Biochemist: The target is a single-stranded DNA-binding protein from Flavobacteriales, possibly just one domain of it, and the binder is a 74-residue minibinder.

Target sequence: MDIIGNIYSREAAEQKTETFRVQKFMLDASYFDNYTQTNRENFLKMQVKNAGIEKLAAIPDGSRVKVFFSIDGGFYDKGDGTKGHAQNLSAFNFEVIKLAENKPATPAAPAPQETDF

Starting binder: PSEKEILDMLANKYSMYFDAPEEDLTDIARHMVRRVNRETGMPIDPREFKGITKDTFIDFFKELARRLFEFLNQ

Co-folded model of the target and the binder:
Amino acid sequence: MDIIGNIYSREAAEQKTETFRVQKFMLDASYFDNYTQTNRENFLKMQVKNAGIEKLAAIPDGSRVKVFFSIDGGFYDKGDGTKGHAQNLSAFNFEVIKLAENKPATPAAPAPQETDF
Amino acid sequence: PSEKEILDMLANKYSMYFDAPEEDLTDIARHMVRRVNRETGMPIDPREFKGITKDTFIDFFKELARRLFEFLNQ
């Protein structure tokens, strides 16, 4: 599955095991609905794993991207006899449509720091 | 597969549960054991897993991977 939007924000990557990392990010997939003639807000919290974290690291917040993802979901039985449910949007690849440009907060931007990207 | 590879497969397959409410984590762990038992024939009693918290949920994944590794390499 794929969806187009702007990278809105990201959380810090979390190391779950020695070899497994996860990171959450928010995609602004808001659009104008021509049928209803209204703006539709659509903010999607997504998860990226392992090598996908490095792919996301190359993409600044505000960039417009096509995100390739799967939807994972599952039930579980709760102790009170009801069912719980969990789902996530699992991003595994990105196609950059337009990179965000940093606004000059300082006209002579500092020399680039070494980044984790 | 190695134990680390099994752990990565479990973490990837069940990653939708990482943000689940803490009060549900023991039930989720038992659900995962039932799924793994069904898929592999491994005879682990889900009730062995109790008192799972946010701080111990990954330790549960490690233990499940360790037992599955031992089972598959017997």
């Amino acid at each position: 599955m794929d969806i187009i939007g702007n990278i809105y924000s990201r959380e810090a990557a979390e190391q779950k095991t020695e070899t497994f990392r996860v990171q959450k990010f928010m995609l602004d997939a808001s659009y104008f609905d021509n049928y209803t003639q209204t703006n539709r807000e659509n903010f999607l919290k997504m998860q990226v794993k392992n090598a996908g974290i490095e792919k996301l690291a190359a993409i600044p917040d505000g960039s417009r991207v096509k995100v390739f993802f799967s939807i994972d979901g599952g039930f579980y039985d709760k102790g009170d006899g009801t069912k719980g449910h969990a789902q996530n949007l699992s991003a595994f690849n990105f196609e950059v449509i337009k990179l965000a440009e940093n606004k000059p907060a300082t006209p002579a931007a500092p020399a680039p720091q070494e980044t984790d990207f | 597969p190695s134990e680390k590879e099994i752990l990565d497969m479990l973490a990837n397959k069940y990653s939708m549960y990482f943000d689940a409410p803490e009060e549900d984590l023991t039930d989720i762990a038992r659900h995962m054991v039932r799924r793994v038992n069904r898929e592999t024939g491994m005879p682990i009693d889900p009730r062995e897993f109790k008192g799972i918290t946010k701080d111990t949920f990954i330790d549960f994944f490690k233990e499940l991977a360790r037992r599955l590794f031992e089972f598959l390499n017997q």

Where do they meet?

Structural biologist: Mostly on the target's strands. Binder helix 1 runs past target F20, K24, Q47, K49 and N88, while helix 2 lies against target Y76 and K78. Every structure and outcome here is computed, with no measurement behind it.

Biochemist: Binder M16, in helix 1, rests on target G73, A86 and Q87. Is M16T predicted to be harmful or helpful?

Structural biologist: Neither, apparently. Threonine leaves target G73 but hydrogen-bonds to N88, while binder Y17 loses its bond to the target's F75 backbone. Gains and losses may cancel. We keep the starting design.

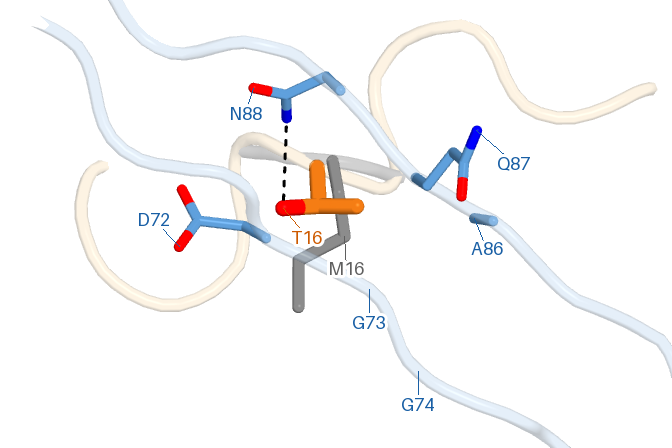
M16T near target G73, A86, Q87 and N88, with the old side chain gray, the new one orange and target residues blue. Here and below, any dashes link polar atoms that lie close in one sampled model; the text follows the consensus of the predictions, so the two can differ.

Biochemist: Binder A11, also in helix 1, touches target F20. Does A11M+M16Y strengthen the modelled binding?

Structural biologist: Yes, it does, and this mutant becomes the current lead. Methionine reaches target K16 and T17 as well as F20, and tyrosine spreads over target D72, G73, G74, Q87 and N88. Glycines leave backbone exposed for a ring to lie on. Both changes plausibly bury more surface, but this mutant cannot separate their effects.

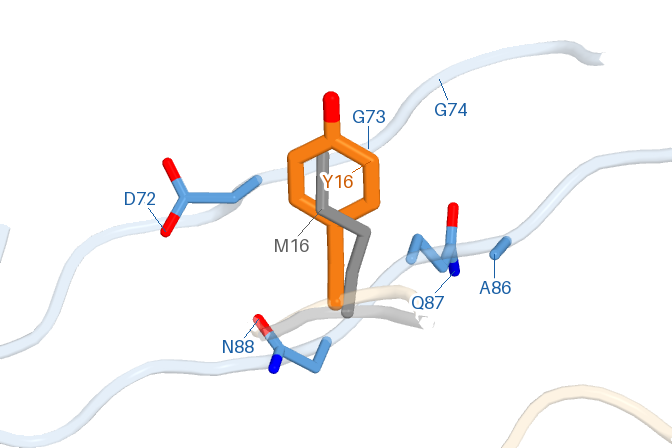
M16Y beside target D72, G73, G74, Q87 and N88.

Biochemist: In helix 2, binder D24 packs against and hydrogen-bonds to target Y76, and forms a salt bridge with K78. Is D24Y likely to gain or lose affinity?

Structural biologist: Likely to lose it. The ring touches both target residues but makes neither polar interaction, and packing seems a poor substitute.

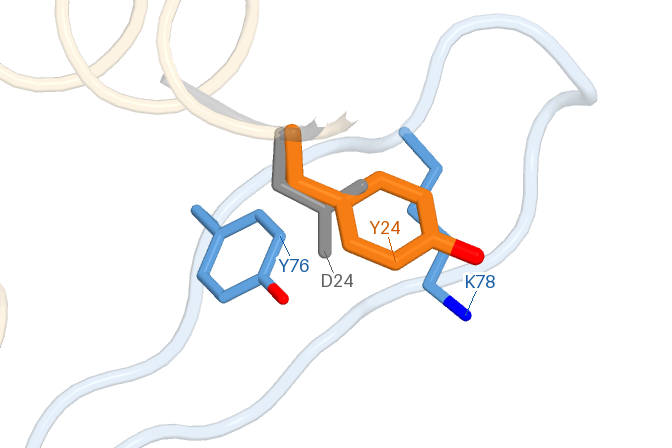
D24Y with target Y76 and K78.

Biochemist: Binder D8, in helix 1, hydrogen-bonds to T19 in a target loop. Should we expect D8R to hurt or help?

Structural biologist: Neither, it seems. Arginine bonds to the backbone of that same threonine, which may explain why reversing the charge is tolerated. The current lead stands.

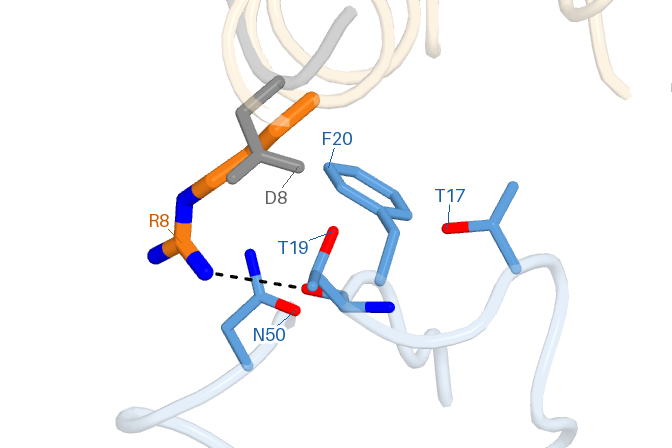
D8R near target T17, T19 and F20.

Biochemist: Binder Y16 covers the target's glycine stretch, and D27, in helix 2, touches target K78 and bonds to the G79 backbone. Does Y16W+D27Y strengthen predicted binding?

Structural biologist: No, it gets much weaker. Tryptophan trades target G74 for A86, and the new tyrosine loses the G79 bond. Binder N12 and S15 also let go of target K49, and binder Y17 of the F75 backbone. The bulkier rings may unseat the helices, though either change could be responsible.

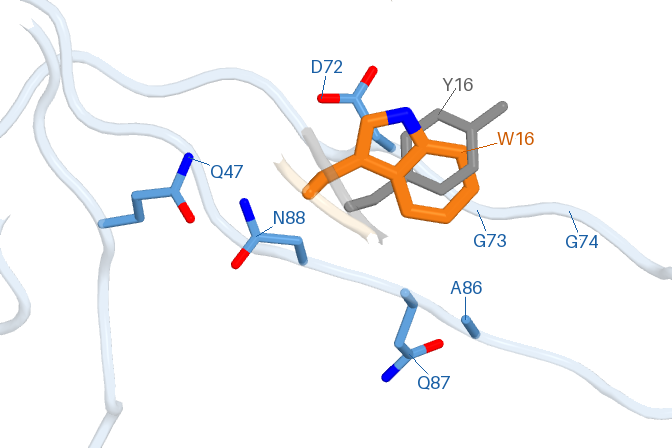
Y16W among target D72, G73, G74, A86, Q87 and N88.

Biochemist: Binder M11 lies across target K16, T17 and F20. How would you assess the likely affinity of M11G?

Structural biologist: A large loss is predicted. Glycine only grazes target F20, and binder K4, D8 and S15 lose polar links to target E18, T19 and K49, respectively. Methionine's packing probably anchors this stretch, and glycine may also loosen the helix.

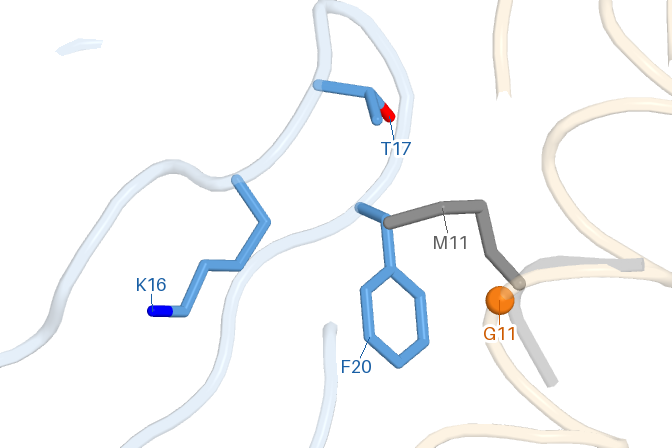
M11G facing target K16, T17 and F20.

Biochemist: M11Y+D27T replaces that methionine along with the aspartate by target K78 and G79. Harmful or helpful, by prediction?

Structural biologist: Very harmful, apparently. The binder has no reliable placement on the target, so there are no new contacts to explain the loss or assign it to one change.

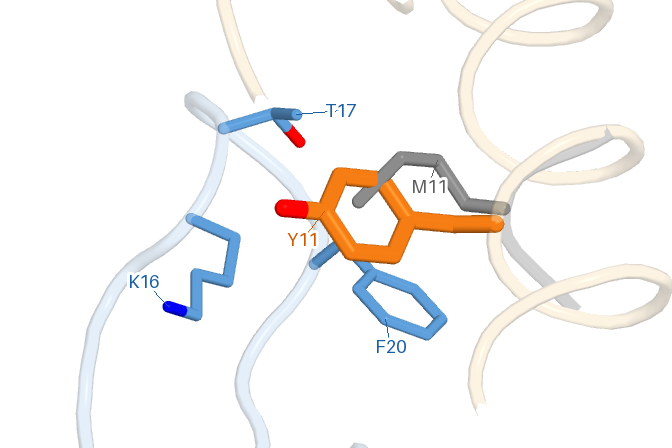
M11Y with target K16, T17 and F20.

Biochemist: Binder D19, at the end of helix 1, forms a salt bridge with target K24, and D27 lies against target K78. Is D19S+D27N expected to strengthen binding?

Structural biologist: No, to weaken it sharply. Serine keeps a hydrogen bond to target K24, and asparagine shifts its backbone bond from target G79 to K78. Binder D24 loses its salt bridge too, and binder S15 its bond to target K49. Removing negative charges beside lysines is a plausible cause.

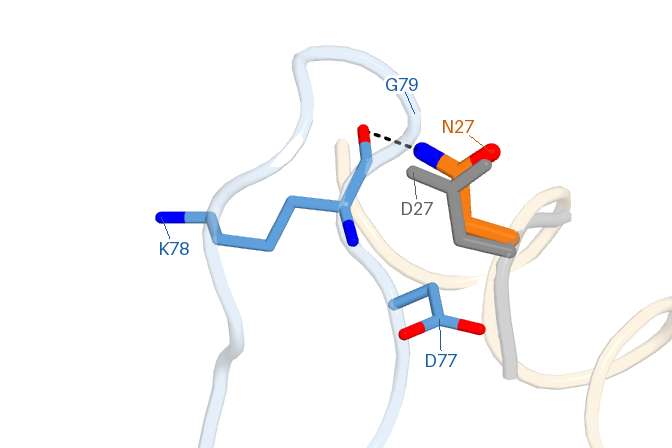
D27N beside target D77, K78 and G79.

Biochemist: Binder R34, in helix 2, pairs with target D77, and M11 covers target K16, T17 and F20. Is M11F+R34E likely to gain or lose affinity?

Structural biologist: Likely to lose a great deal. Phenylalanine misses target K16, glutamate puts a like charge beside target D77, and binder K4 loses its salt bridge to target E18. Repulsion and poorer packing may both contribute.

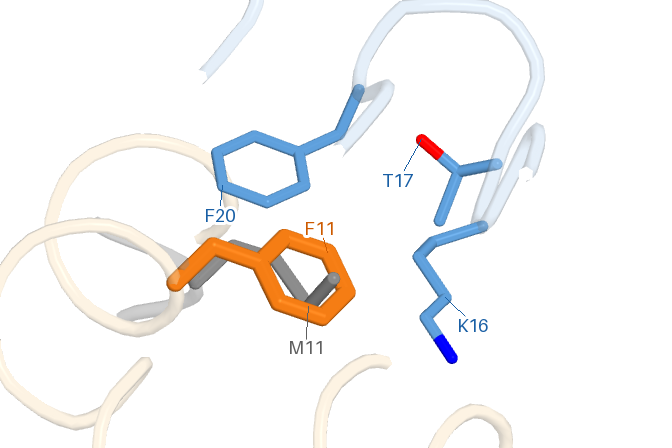
M11F against target K16, T17 and F20.

Biochemist: That K4 salt bridge lies early in helix 1, and binder Y16 sits over target G73 and G74. Is K4H+Y16H modelled as harmful or helpful?

Structural biologist: Neither, apparently. Binder H4 scarcely reaches target E18, and binder H16 keeps the tyrosine's contacts except target G74. The salt bridge and that extra coverage both look dispensable. We stay with the current lead.

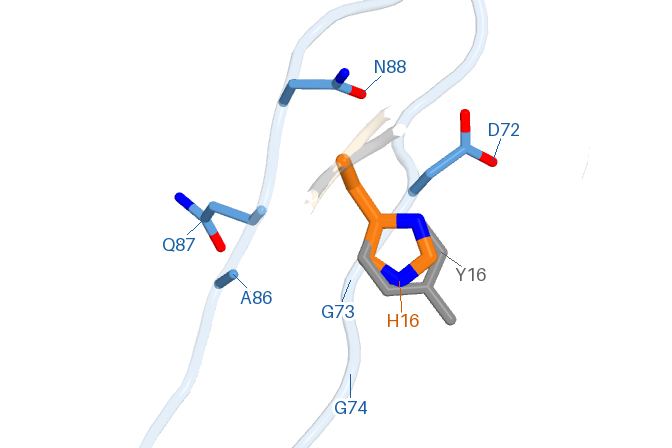
Y16H near target D72, G73, G74, Q87 and N88.

Biochemist: Binder N12, in helix 1, hydrogen-bonds to target K49. Does N12L strengthen computed binding?

Structural biologist: No, it stays about the same. Leucine leans on target F20 instead, and binder S15 loses its bonds to target Q47 and K49. Hydrophobic packing perhaps offsets the lost polar contacts. The change is not kept.

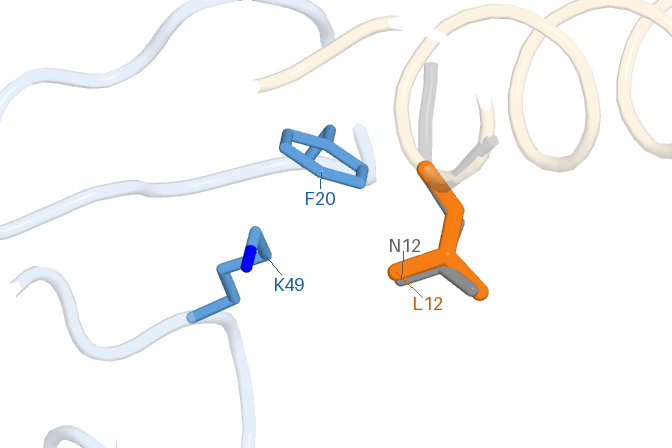
N12L with target F20 and K49.

Biochemist: Binder D19 pairs with target K24, and I58, in helix 3, touches target K16. What is the likely effect of D19T+I58L on affinity?

Structural biologist: A steep predicted drop. Leucine still touches target K16, but threonine leaves K24 for the Q87 backbone and N88. Binder S15 loses its hydrogen bonds, and binder F18 comes off target F20. I suspect the missing salt bridge, although neither change is tested alone.

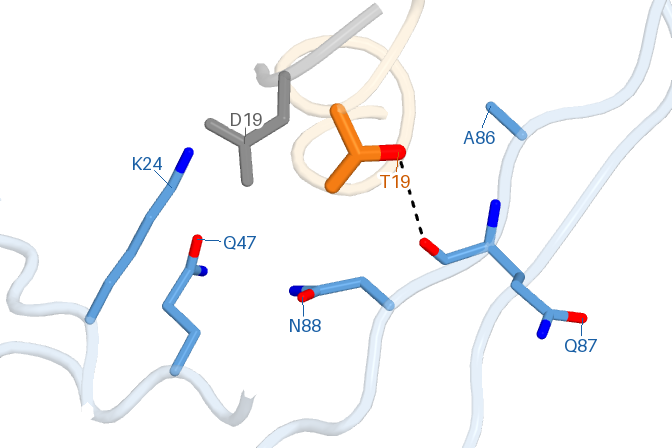
D19T near target K24, Q87 and N88.

Biochemist: Back to binder D24, which holds target Y76 and K78. Would D24N be predicted to hurt or help?

Structural biologist: To hurt, it seems. Asparagine keeps the packing and hydrogen bond with target Y76, and only the K78 salt bridge goes. With the shape nearly unchanged, that points to the charge, consistent with D24Y.

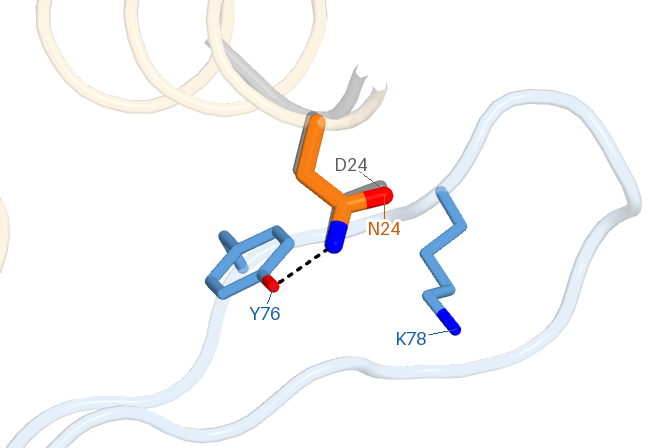
D24N next to target Y76 and K78.

Biochemist: M11I+D24K changes both the methionine on target F20 and the aspartate paired with target K78. Does it strengthen binding in the prediction?

Structural biologist: No, binding is much weaker, and no trustworthy arrangement emerges. Lysine could repel target K78, and branched isoleucine may lack methionine's reach, but those are guesses from chemistry alone.

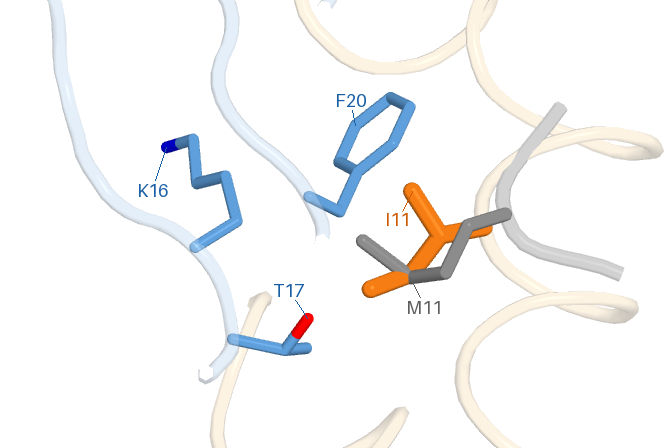
M11I by target K16, T17 and F20.

Biochemist: Binder A20, in the loop after helix 1, has no consistent target contact. Is A20Y likely to gain or lose affinity?

Structural biologist: Likely to lose heavily. Tyrosine packs against target H85 and A86 and bonds to the H85 backbone, so the contacts don't explain the result. A large ring might strain the loop.

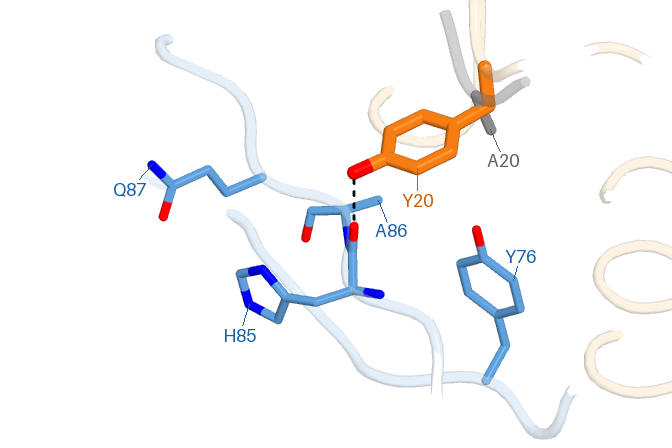
A20Y near target Y76, H85 and A86.

Biochemist: Binder Y16 spans target D72 to G74, plus Q87 and N88. Is Y16P harmful or helpful in the model?

Structural biologist: Neither, apparently. Proline touches only target D72 and N88, and binder Y17 and H31 lose their bonds to the target's F75 backbone. The contacts don't account for such tolerance, but it suggests the ring is not essential. The current lead is unchanged.

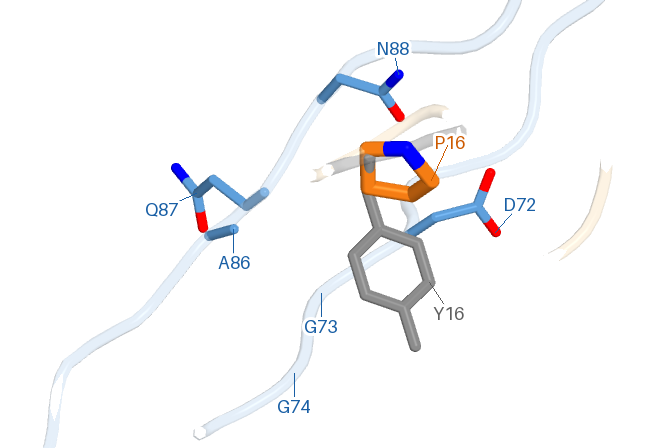
Y16P with target D72, G73, G74, Q87 and N88.

Biochemist: Take binder M11, on target K16, T17 and F20, with D24, on target Y76 and K78. Does M11Q+D24N strengthen predicted binding?

Structural biologist: No, it weakens greatly, and the binder's position becomes uncertain. D24N alone costs less, so glutamine probably adds to the damage. It is about methionine's length, but its polar tip may not suit target F20.

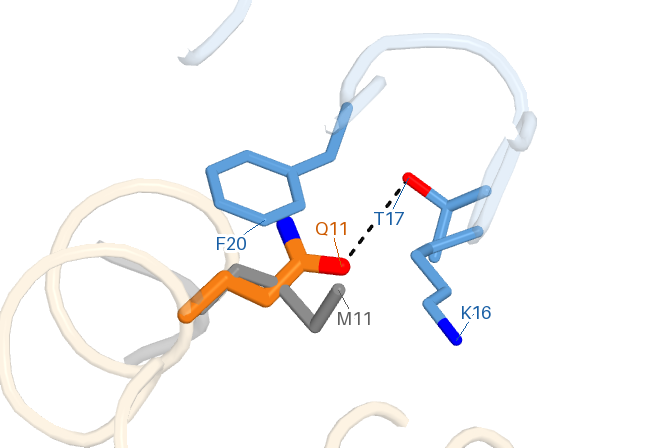
M11Q beside target K16, T17 and F20.

Biochemist: Binder S15, in helix 1, hydrogen-bonds to target Q47 and K49. Is S15D likely to gain or lose affinity?

Structural biologist: Likely to gain, and it becomes the current lead. Aspartate keeps the bond to target Q47, forms a salt bridge with K49, bonds to N88 and touches F20. A carboxylate among a lysine and amides has partners all around, which probably outweighs binder N12 losing target K49. Elsewhere, binder H31 gains a bond to the target's D77 backbone.

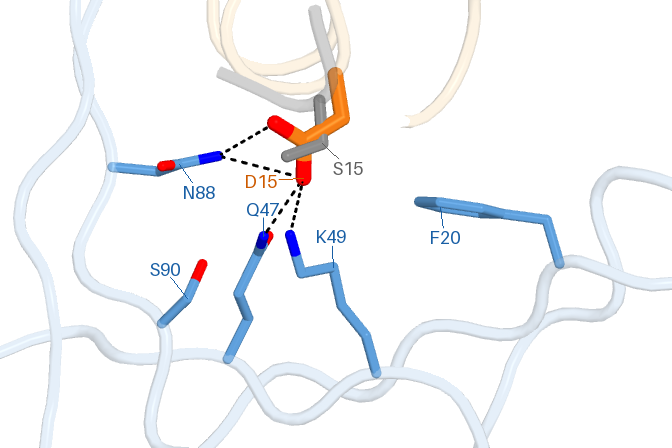
S15D among target F20, Q47, K49 and N88.

Biochemist: Binder Y16 now touches target A86 as well, and K54, in a binder loop, has no lasting target contact. Is Y16F+K54E expected to be harmful or helpful?

Structural biologist: Neither, apparently. Phenylalanine keeps the ring's contacts except target N88, which binder D15 also releases, and glutamate makes no regular contact. The tyrosine hydroxyl seems to matter little. Neither change is kept.

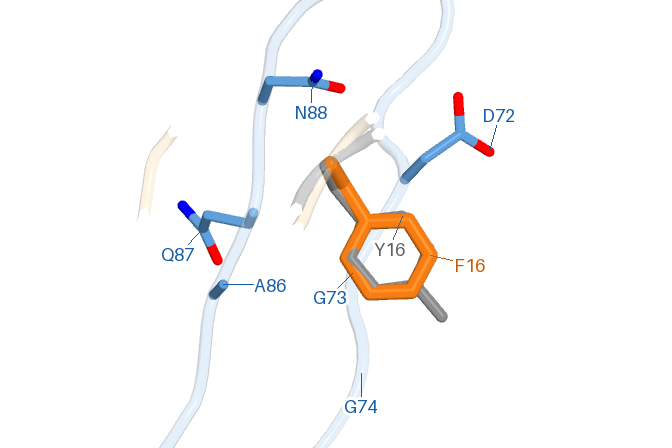
Y16F over target D72, G73, G74, A86 and Q87.

Biochemist: Which design is best overall?

Structural biologist: The one carrying A11M+M16Y+S15D. It is predicted to bind far better than the starting design, and its interface is modelled with confidence.

Final binder: PSEKEILDMLMNKYDYYFDAPEEDLTDIARHMVRRVNRETGMPIDPREFKGITKDTFIDFFKELARRLFEFLNQ

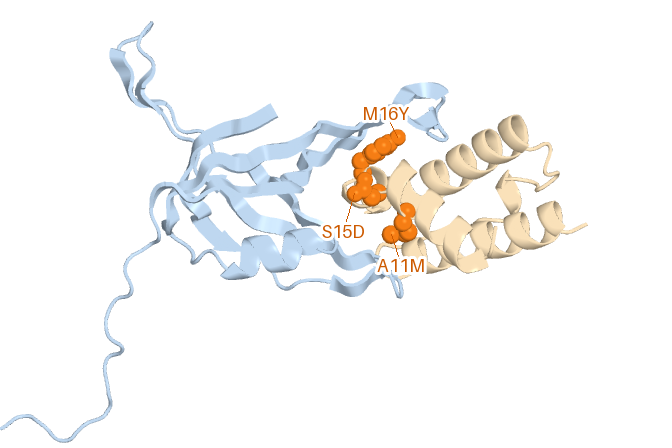
The final complex, with the target pale blue, the binder pale orange and side chains that differ from the start as orange spheres.

Biochemist: So what does this target want from a binder?

Structural biologist: The predictions favor a flexible hydrophobic side chain, methionine, at binder position 11 across target K16, T17 and F20. They also favor aspartates facing the target's lysines, most clearly binder D15 with K49 and D24 with K78. Binder D19, D27 and R34 look worth keeping, though they change only in paired mutants. Binder Y17, I28 and H31 pack around target Y76, but are never varied.

Binder position 16 accepts varied side chains, and positions 4, 8 and 12 each tolerate the substitution tried. The predictions argue against glycine at binder position 11, a bulky ring at 20 and losing the negative charge at 24. Less directly, they discourage aromatic, branched or polar replacements at 11, and an acidic residue facing target D77.